# Designing a nanobody against the Ada DNA repair metal-binding domain

The target is an Ada DNA repair metal-binding domain-containing protein from Alphaproteobacteria.

Target sequence: MHLDDDRLYAGLLERDAVLAGAALVCVTSTGIFCRLTCPARKPKRENCRFEPSVEACVAAGFRACKRCHPEGWQAGAQIFSPLAGSGSASASNP

Starting nanobody, the first parent sequence, numbered straight along the chain: DVQLQESGGGLVQAGGSLRLSCAASGSTSSINFQGWWRQAPGKEREFVARINKDGDIDLADSVKGRFTISIDSAENTLALQMNRLKPEDTAVYYCFAYTSGPYWGQGTQVTVSS

Co-folded model of the target and the binder:
């Protein structure tokens, strides 16, 4: 449900495709929100706020980045399997 | 905490002008960026304008050349000068400010009659 913001920031720095569906990054110095895989310059950690949806970013007053076009981003249900009974998980969400 | 108080909305004929104001009080030195969004009936909230702490300004393409955003630091007020208004500018306009989280005004109605 929640990933630690430090783990999300590490994913942002590496443009980790596995974490791409976990959150969006809202860059507080610019007021822009981006996909974690955005090719733009990586913000400083203190300027990052991670949000679970486009709606949450917009509600917080951030506008969509014109480089990575996060408007159509949807949380990726296939990023993490449920941890039920250690290793029994296959993705059950869309 | 930041409190935002909007004023200046109203009814105006197409081609006319309005100036919206947003008075900010409280911890205003901590504002990273502030601006205006709008929402027309049945539509999603739409970005209008933002000014960052460094003075960088961003405007939605639909309002460039017609709207101007500014801050009066002596009065701690954010302004949106809206010129050459069109019926499609009709919306509730929201002032916002971002510190460690978002703060939104109550909204002020702007209605542009043809």
């Amino acid at each position: 449900m929640h990933l630690d913001d430090d783990r999300l920031y590490a994913g942002l720095l590496e443009r980790d495709a596995v974490l791409a569906g976990a959150a969006l990054v809202c860059v507080t110095s610019t007021g822009i929100f981006c996909r974690l895989t955005c090719p733009a310059r990586k913000p400083k950690r203190e300027n990052c706020r991670f949000e679970p949806s486009v709606e949450a970013c917009v509600a917080a007053g951030f506008r969509a980045c014109k480089r990575c076009h996060p408007e159509g981003w949807q949380a990726g249900a296939q990023i993490f399997s449920p941890l039920a009974g250690s290793g029994s998980a296959s993705a059950s969400n869309p | 905490d930041v409190q935002l108080q909007e004023s200046g909305g109203g009814l105006v004929q197409a081609g006319g002008s309005l100036r919206l104001s947003c008075a900010a009080s409280g911890s205003t030195s901590s504002i990273n960026f502030q601006g205006w969004w709008r929402q027309a009936p049945g539509k999603e909230r739409e970005f209008v304008a933002r000014i960052n702490k460094d003075g960088d300004i961003d405007l939605a393409d639909s309002v460039k050349g017609r709207f101007t955003i500014s801050i009066d630091s002596a009065e701690n007020t954010l302004a949106l000068q809206m010129n050459r208004l069109k019926p499609e500018d009709t919306a509730v306009y929201y002032c916002f400010a971002y510190t460690s989280g978002p703060y939104w005004g109550q909204g002020t109605q702007v209605t542009v009659s043809s």

Every structure and every outcome below is computed by a structure prediction model; nothing has been tested at the bench.

## Arg50→Thr with Asp58→Phe

Problem: Both mutations fall in CDR2. The binder's Arg50 hydrogen-bonds to the backbone of the target's Thr30 and leans on Thr30 and Gly31. Asp58 packs against the target's Arg63 and forms a salt bridge with it. Can a small polar side chain and an aromatic ring do these jobs instead?

Solution: The variant is predicted to leave binding about level, so the parent sequence stays. Thr50 loses the Thr30 contacts and only grazes Arg63. Phe58 still packs on Arg63, but an uncharged ring cannot form a salt bridge. With both changes made at once, their separate effects stay hidden.

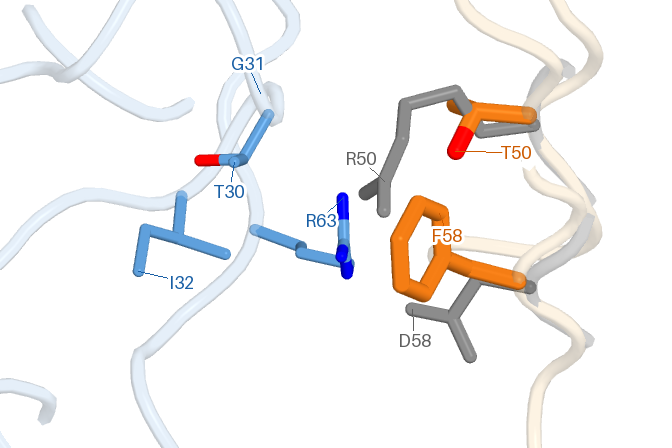
Arg50→Thr and Asp58→Phe near the target's Thr30, Gly31, Ile32 and Arg63, with old side chains gray, new ones orange and target residues blue. Here and below, any dashes link polar atoms that lie close in one sampled model; the text counts only contacts that most of the models share.

## Phe33→His, Gly101→Trp and Pro102→Ile

Problem: In CDR1, Phe33 packs against the target's Thr28, Gly31 and Phe62. In CDR3, Gly101 makes slight contact with Arg49, while Pro102 sits on Ala60. What happens when the first ring becomes more polar and the two CDR3 residues become bulkier?

Solution: This variant is predicted to diminish binding sharply, and the parent sequence is kept. The model no longer places the binder with confidence, so there are no new contacts to trust. Swapping Gly for Trp is a large jump in size and may be hard to fit, but the three mutations cannot be told apart.

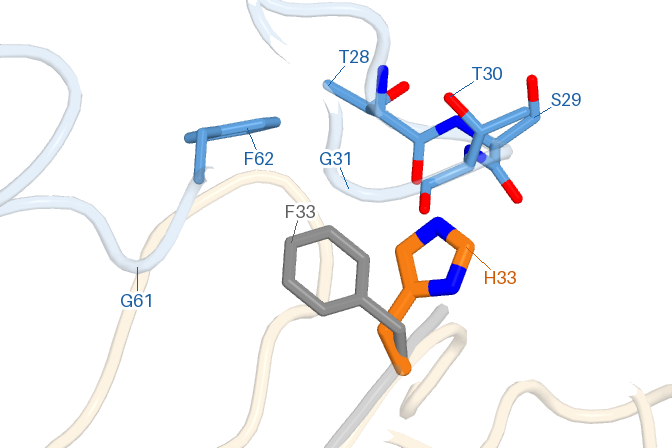
Phe33→His, with the variant laid onto the earlier design's pose, near the target's Thr28, Ser29, Thr30, Gly31, Gly61 and Phe62.

## Phe96→Ile

Problem: Phe96 in CDR3 packs against the target's Gly61, a loop residue with no side chain to speak of. Does this spot need an aromatic ring, or will a smaller greasy side chain serve?

Solution: The mutation is predicted to boost binding, and Ile96 joins the parent sequence. It packs on Gly61 just as Phe96 did, so the listed contacts do not explain the gain. One possibility is that the more compact side chain fits better beside the glycine.

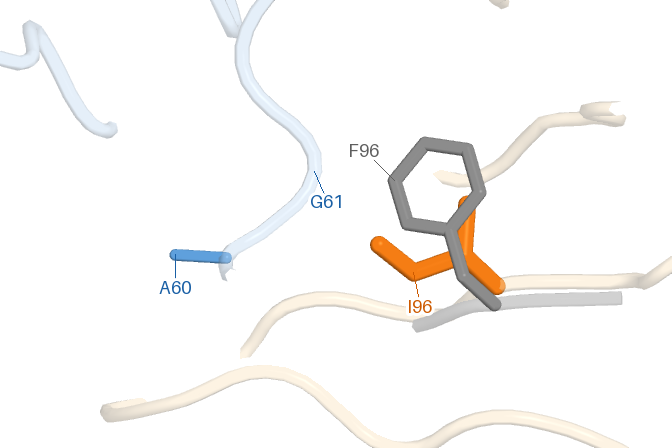
Phe96→Ile near the target's Ala60 and Gly61.

## Asp58→Tyr, Leu59→Ala and Tyr98→Phe

Problem: Asp58 holds Arg63 by packing and a salt bridge. Its neighbor Leu59 has no steady contact with the target. Tyr98, in CDR3, packs on the target's Thr28, Arg49 and Phe62 and hydrogen-bonds to Arg49. Can the charge, the bulk at 59 and the tyrosine's hydroxyl all go?

Solution: Together these changes are predicted to diminish binding severely, so the parent sequence stands. The model finds no dependable placement. Losing the negative charge opposite Arg63 is a plausible cause, though this variant does not isolate it.

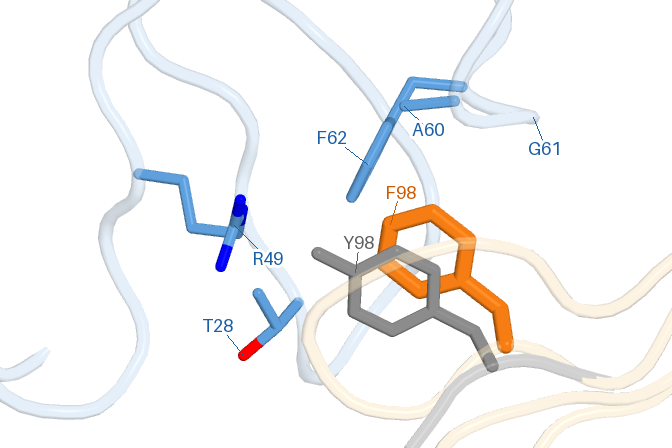
Tyr98→Phe, with the variant laid onto the earlier design's pose, near the target's Thr28, Arg49, Ala60, Gly61 and Phe62.

## Asp58→Thr with Ile96→Leu

Problem: Asp58 still pairs with the target's Arg63, and the newly adopted Ile96 packs on Gly61. Would a neutral, polar Thr and a differently branched greasy Leu keep those two contacts?

Solution: The pair is predicted to diminish binding by a wide margin, and neither mutation is carried forward. The binding pose becomes uncertain. Thr58 has no charge to offer Arg63, which may be part of the trouble; whether Leu96 contributes is unknown.

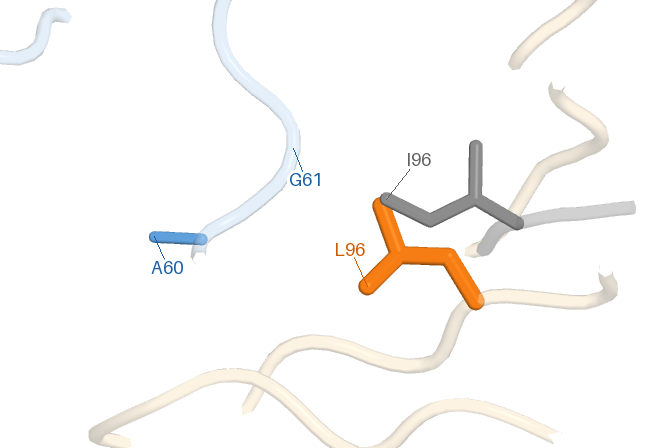
Ile96→Leu near the target's Ala60 and Gly61.

## Asp58→Asn

Problem: Asn is nearly the same size as Asp but carries no charge. Since Asp58 both packs on Arg63 and forms a salt bridge with it, this single mutation asks a clean question: is shape enough?

Solution: It is predicted to diminish binding strongly, and Asp58 remains in the parent sequence. The model loses confidence in where the binder sits. Because size barely changes, the likely reason is the missing negative charge next to a positively charged arginine.

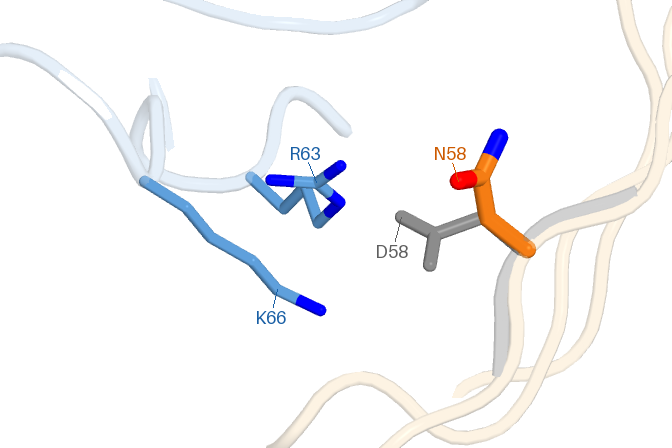
Asp58→Asn, with the variant laid onto the earlier design's pose, near the target's Arg63 and Lys66.

## Asp58→Pro, Tyr98→Gln and Ser100→Leu

Problem: Asp58 grips Arg63, and Tyr98 covers Thr28, Arg49 and Phe62 while hydrogen-bonding to Arg49. Ser100, also in CDR3, uses its own backbone to hydrogen-bond to Arg49. Can the site accept a proline, a polar chain without a ring, and a greasy side chain here?

Solution: Binding is predicted to diminish heavily, so all three are dropped. No confident arrangement emerges. The variant gives up both the charge at 58 and the aromatic ring at 98, either of which could matter, but it cannot divide the blame.

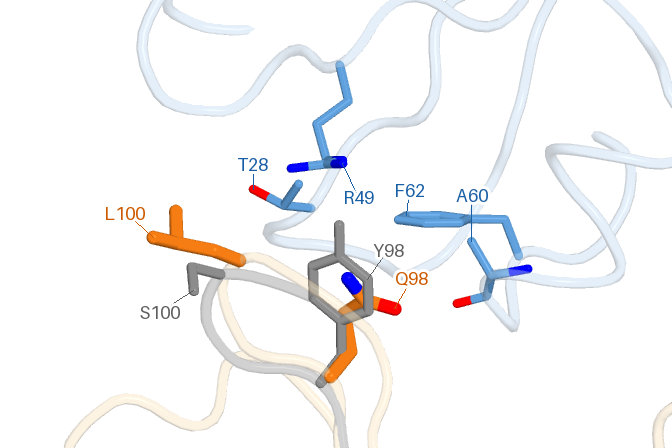
Tyr98→Gln and Ser100→Leu, with the variant laid onto the earlier design's pose, near the target's Thr28, Arg49, Ala60 and Phe62.

## Arg50→Thr, Asp58→Ser and Tyr98→Phe

Problem: Arg50 hydrogen-bonds to the backbone of Thr30, yet its positive charge now lies close to that of the target's Arg63. Asp58 balances Arg63, and Tyr98 packs on Thr28, Arg49 and Phe62. Does removing Arg50's charge help if Asp58's goes too, along with the Tyr98 hydroxyl?

Solution: The combination is predicted to diminish binding greatly, leaving the parent sequence unchanged. The pose is again unreliable. Small, neutral Ser58 cannot replace the salt bridge, a likely weakness, while the effects of Thr50 and Phe98 remain unresolved.

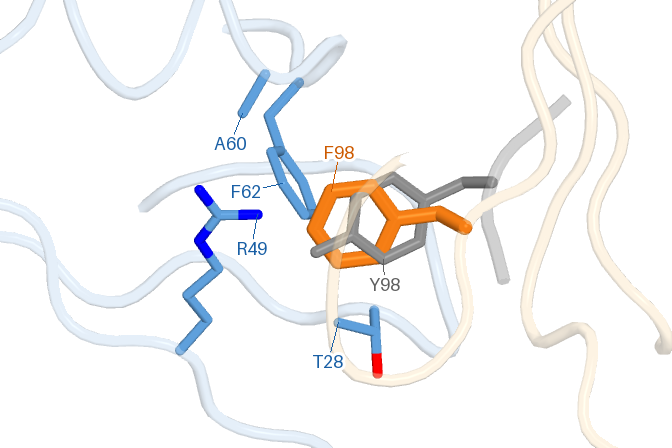
Tyr98→Phe near the target's Thr28, Arg49, Ala60 and Phe62.

## Asn32→Gly, Asp58→Lys and Tyr98→Asn

Problem: Asn32 in CDR1 only brushes the target's Thr28. Asp58 forms the salt bridge to Arg63, and Tyr98 supplies a ring against Thr28, Arg49 and Phe62. What if position 58 turns positive while 32 and 98 shrink?

Solution: This is predicted to diminish binding drastically, and the parent sequence holds. The model cannot settle on an interface. Lys58 would set a positive charge where Arg63 already brings one, so repulsion is a reasonable suspect, though not the only one.

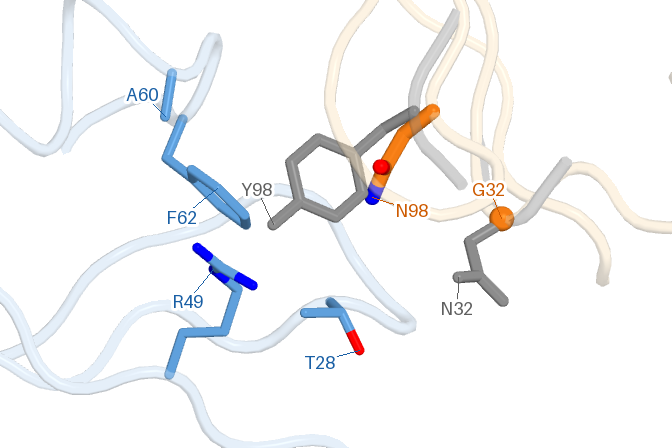
Tyr98→Asn and Asn32→Gly, with the variant laid onto the earlier design's pose, near the target's Thr28, Arg49, Ala60 and Phe62.

## Arg50→Asn, Ile57→Leu and Tyr98→Phe

Problem: Arg50 hydrogen-bonds to the Thr30 backbone but sits near the like-charged Arg63. Ile57, in CDR2, has no steady contact with the target. Tyr98 packs on Thr28, Arg49 and Phe62 and hydrogen-bonds to Arg49. Can a neutral polar residue, a similar greasy one and a plain ring take over?

Solution: The variant is predicted to boost binding, and all three mutations enter the parent sequence. Asn50 keeps the hydrogen bond to Thr30, and Phe98 keeps its packing but not its hydrogen bond. Phe33 also gains contact with Gly61. Relief of the charge clash at 50 may help, but the gain belongs to the set.

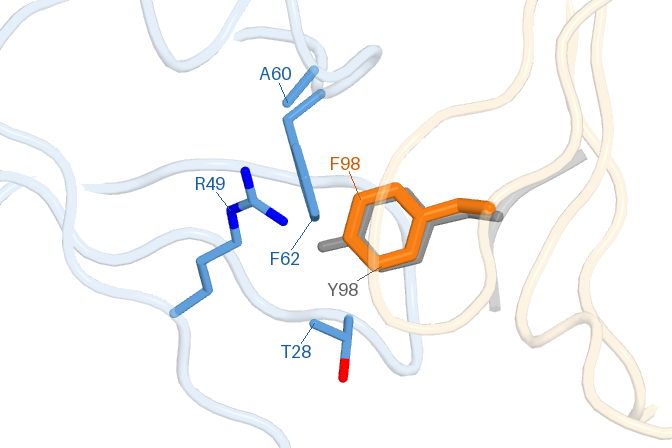
Tyr98→Phe near the target's Thr28, Arg49, Ala60 and Phe62.

## Asp58→Glu with Phe98→Ile

Problem: Glu keeps Asp58's negative charge on a longer side chain. Phe98, now in the parent sequence, packs on the target's Thr28, Arg49 and Phe62; Ile would keep the grease and lose the ring. Are charge and greasiness alone sufficient?

Solution: The pair is predicted to diminish binding markedly, and both residues revert. The model offers no trustworthy pose. The extra length at 58 or the lost ring at 98 could be responsible, and this variant cannot say which.

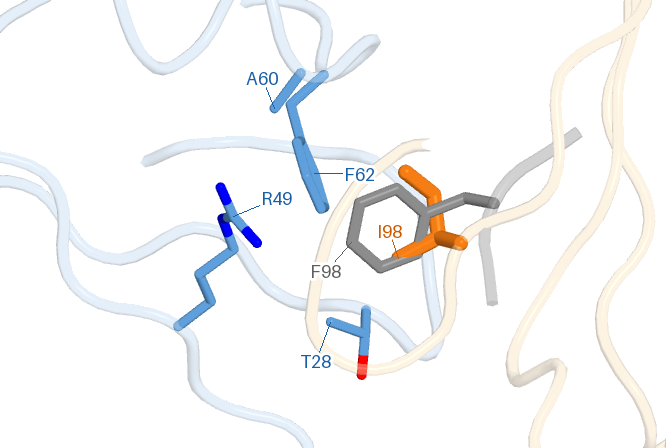
Phe98→Ile near the target's Thr28, Arg49, Ala60 and Phe62.

## Asp58→Tyr with Ile96→Arg

Problem: Asp58 packs on and pairs with the target's Arg63, while Ile96 rests on Gly61. Can a large ring replace the acid, and can a long, positively charged side chain replace the compact greasy one?

Solution: Binding is predicted to diminish profoundly, so the parent sequence stays. The placement is lost. Tyr58 removes the charge partner of Arg63, and Arg96 puts a charge where a greasy residue had packed; both are plausible problems.

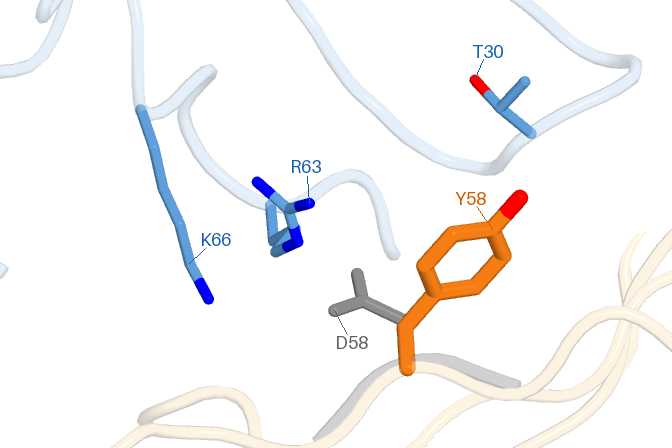
Asp58→Tyr, with the variant laid onto the earlier design's pose, near the target's Thr30, Arg63 and Lys66.

## Asn52→Asp with Phe98→Ile

Problem: Asn52 in CDR2 hydrogen-bonds to the backbone of the target's Ser29, and Phe98 packs on Thr28, Arg49 and Phe62. Does the site tolerate a negative charge at 52 and a ringless side chain at 98?

Solution: The two together are predicted to diminish binding very substantially, and neither is adopted. No clear pose survives. Ile98 lacks the flat aromatic surface of Phe, a possible cause, but Asp52 was never tried by itself.

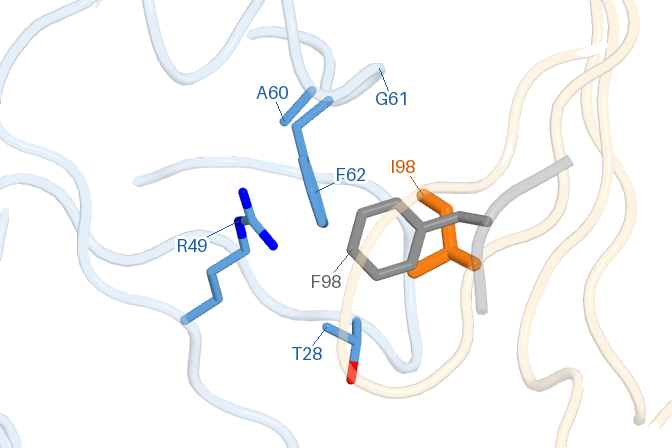
Phe98→Ile near the target's Thr28, Arg49, Ala60, Gly61 and Phe62.

## Phe33→Thr with Phe98→Glu

Problem: Phe33 packs on the target's Thr28, Gly31, Gly61 and Phe62. Phe98 covers Thr28, Arg49 and Phe62. Could a small polar residue and an acid, the latter close to the positive Arg49, stand in for the two rings?

Solution: The variant is predicted to diminish binding enormously, and both rings stay. The model cannot place it confidently. Two greasy surfaces facing Phe62 disappear together, which probably outweighs any attraction between Glu98 and Arg49.

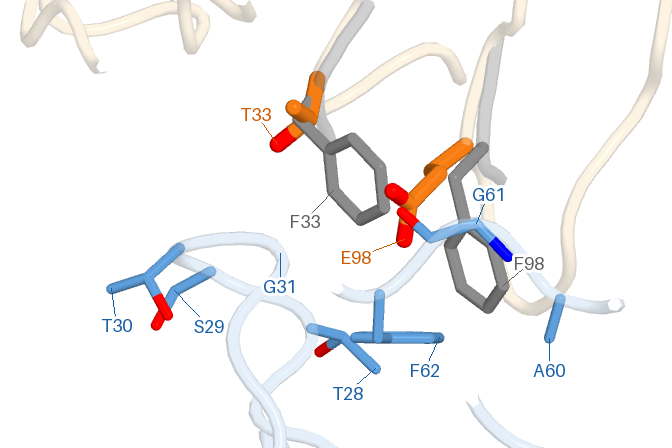
Phe98→Glu and Phe33→Thr, with the variant laid onto the earlier design's pose, near the target's Thr28, Ser29, Thr30, Gly31, Ala60, Gly61 and Phe62.

## Asp58→Tyr

Problem: Here Tyr58 is tested alone. Asp58 gives the target's Arg63 both packing and a salt bridge. Can an aromatic ring make up for the charge?

Solution: The mutation is predicted to diminish binding, plainly though less severely than Asp58→Tyr with Ile96→Arg, and Asp58 stays. Tyr58 still packs on Arg63, but the salt bridge is gone. Phe33 also loses its contact with Thr28, and Asn50 its hydrogen bond to the Thr30 backbone. Packing alone seems not to replace the charge.

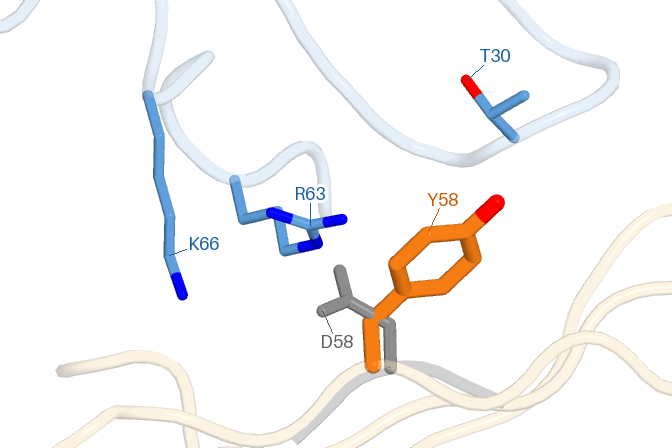
Asp58→Tyr near the target's Thr30, Arg63 and Lys66.

## Asn32→Asp with Ser100→Gly

Problem: Asn32 only skims the target's Thr28 and Ser29. Ser100 hydrogen-bonds to Arg49 through its backbone. What do a negative charge in CDR1 and a bare glycine in CDR3 do to the interface?

Solution: The pair is predicted to boost binding, and both mutations join the parent sequence. Asp32 still just touches Thr28, and Gly100 keeps only slight contact with Arg49, without the hydrogen bond. Asn50 now packs on Arg63. These modest shifts do not clearly explain the gain, nor show which mutation brings it.

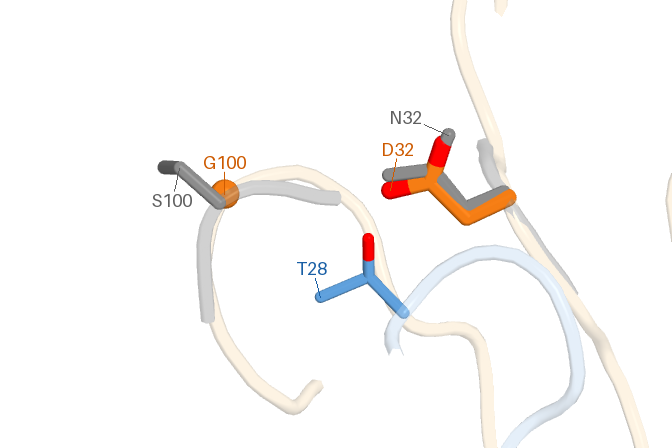
Asn32→Asp and Ser100→Gly near the target's Thr28.

## Phe33→Trp, Asp58→Glu and Phe98→Tyr

Problem: Phe33 packs on Thr28, Gly31, Gly61 and Phe62; Asp58 pairs with Arg63; Phe98 packs on Thr28, Arg49 and Phe62. Each replacement keeps the general character, aromatic or acidic, but adds size. Is there room?

Solution: Binding is predicted to diminish steeply, and the parent sequence stands. Trp33 hydrogen-bonds to the Thr28 backbone, and Tyr98 to Arg49. Glu58 still packs on Arg63, but its salt bridge moves to Lys66, and Asn50 loses its packing on Arg63. The shifted charge pairing may hurt, though the mutations are not separated.

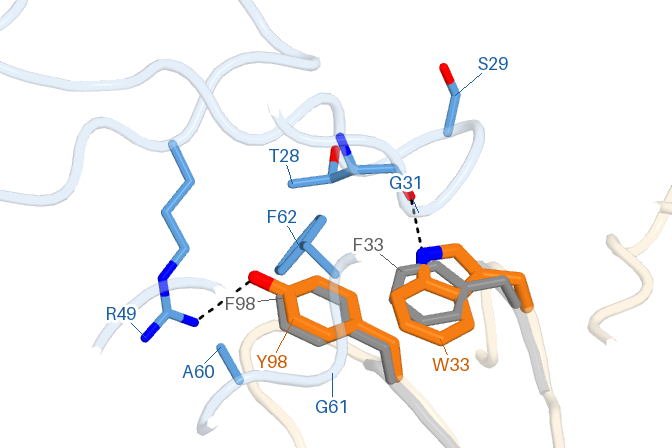
Phe33→Trp and Phe98→Tyr near the target's Thr28, Ser29, Gly31, Arg49, Ala60, Gly61 and Phe62.

## Asn50→Glu

Problem: Asn50 hydrogen-bonds to the backbone of the target's Thr30 and packs on Arg63. Would a negative charge here, within reach of Arg63, add a useful attraction?

Solution: This single mutation is predicted to diminish binding very strongly, so Asn50 remains. Glu50 does form a salt bridge with Arg63 and packs on it, but the hydrogen bond to Thr30 is lost. That loss may contribute, although the contacts alone do not account for so large a drop.

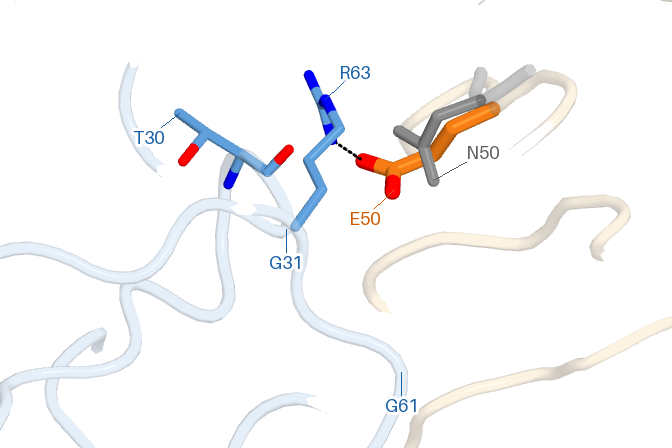
Asn50→Glu near the target's Thr30, Gly31, Gly61 and Arg63.

## Ile96→Tyr, Phe98→Ile and Gly100→Glu

Problem: Ile96 packs on Gly61, Phe98 on Thr28, Arg49 and Phe62, and Gly100 barely meets Arg49. Can CDR3 move its ring from 98 to 96 and take on an acid at 100?

Solution: The variant is predicted to diminish binding dramatically, and the parent sequence is unchanged. The pose is no longer dependable. The ring facing Phe62 is gone and a larger one crowds toward Gly61, a likely but unproven explanation.

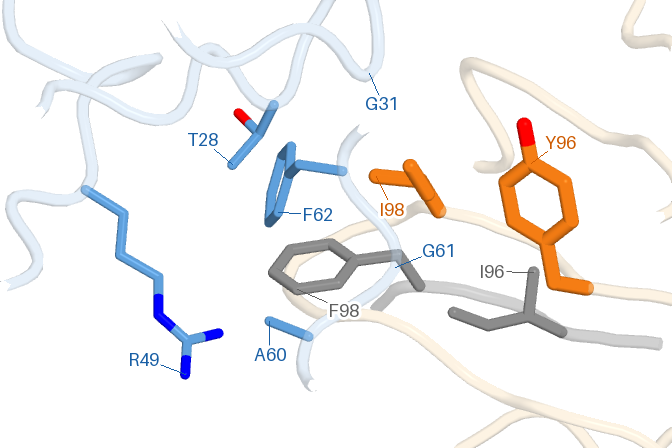
Phe98→Ile and Ile96→Tyr near the target's Thr28, Gly31, Arg49, Ala60, Gly61 and Phe62.

## The final design

The last parent sequence is the best overall, with binding predicted to be far stronger than the start's. It carries Asn32→Asp, Arg50→Asn, Ile57→Leu, Phe96→Ile, Tyr98→Phe and Ser100→Gly.

Final sequence: DVQLQESGGGLVQAGGSLRLSCAASGSTSSIDFQGWWRQAPGKEREFVANINKDGDLDLADSVKGRFTISIDSAENTLALQMNRLKPEDTAVYYCIAFTGGPYWGQGTQVTVSS

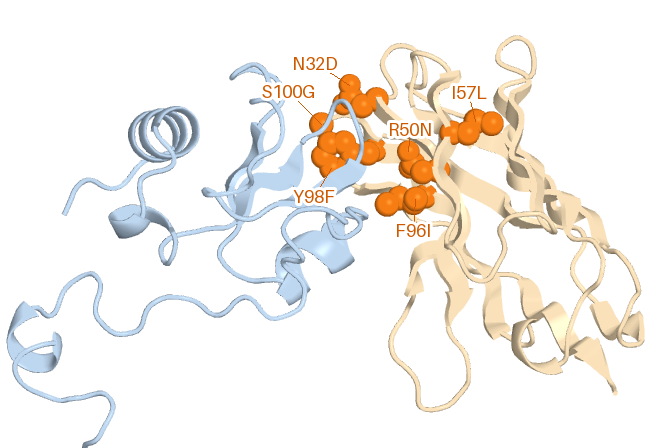
The whole final complex, with the target pale blue, the binder pale orange and the side chains that differ from the start shown as orange spheres.

## What this target wants from a binder

The predictions favor an acid at position 58 above all. Asp58 pairs with the target's Arg63, and Asn and Tyr each fail there alone. Glu fails only in company, so its own effect is open. The one level result, Phe58 with Thr50, came before Ile96 was in place.

At 96, a compact greasy residue suits Gly61: Ile beats Phe in a direct test. Leu, Arg and Tyr appear only in losing combinations.

Positions 33 and 98 favor aromatic rings around Thr28 and Phe62. Phe serves at both in the final design, and every variant that removes either ring loses, always alongside other changes.

At 50, a neutral polar Asn reaches the Thr30 backbone without bringing a positive charge near Arg63. Glu is predicted to be a poor choice despite its salt bridge. Asn52 adds a hydrogen bond to the Ser29 backbone, and Asp61 a salt bridge to Lys66. Trp37, Phe47, Pro102 and Trp104 complete the contact surface; of these, only Pro102 was varied, and never alone.

The things to avoid, then, are losing the acid at 58, adding positive charge near Arg63, and trading away the rings that face Phe62.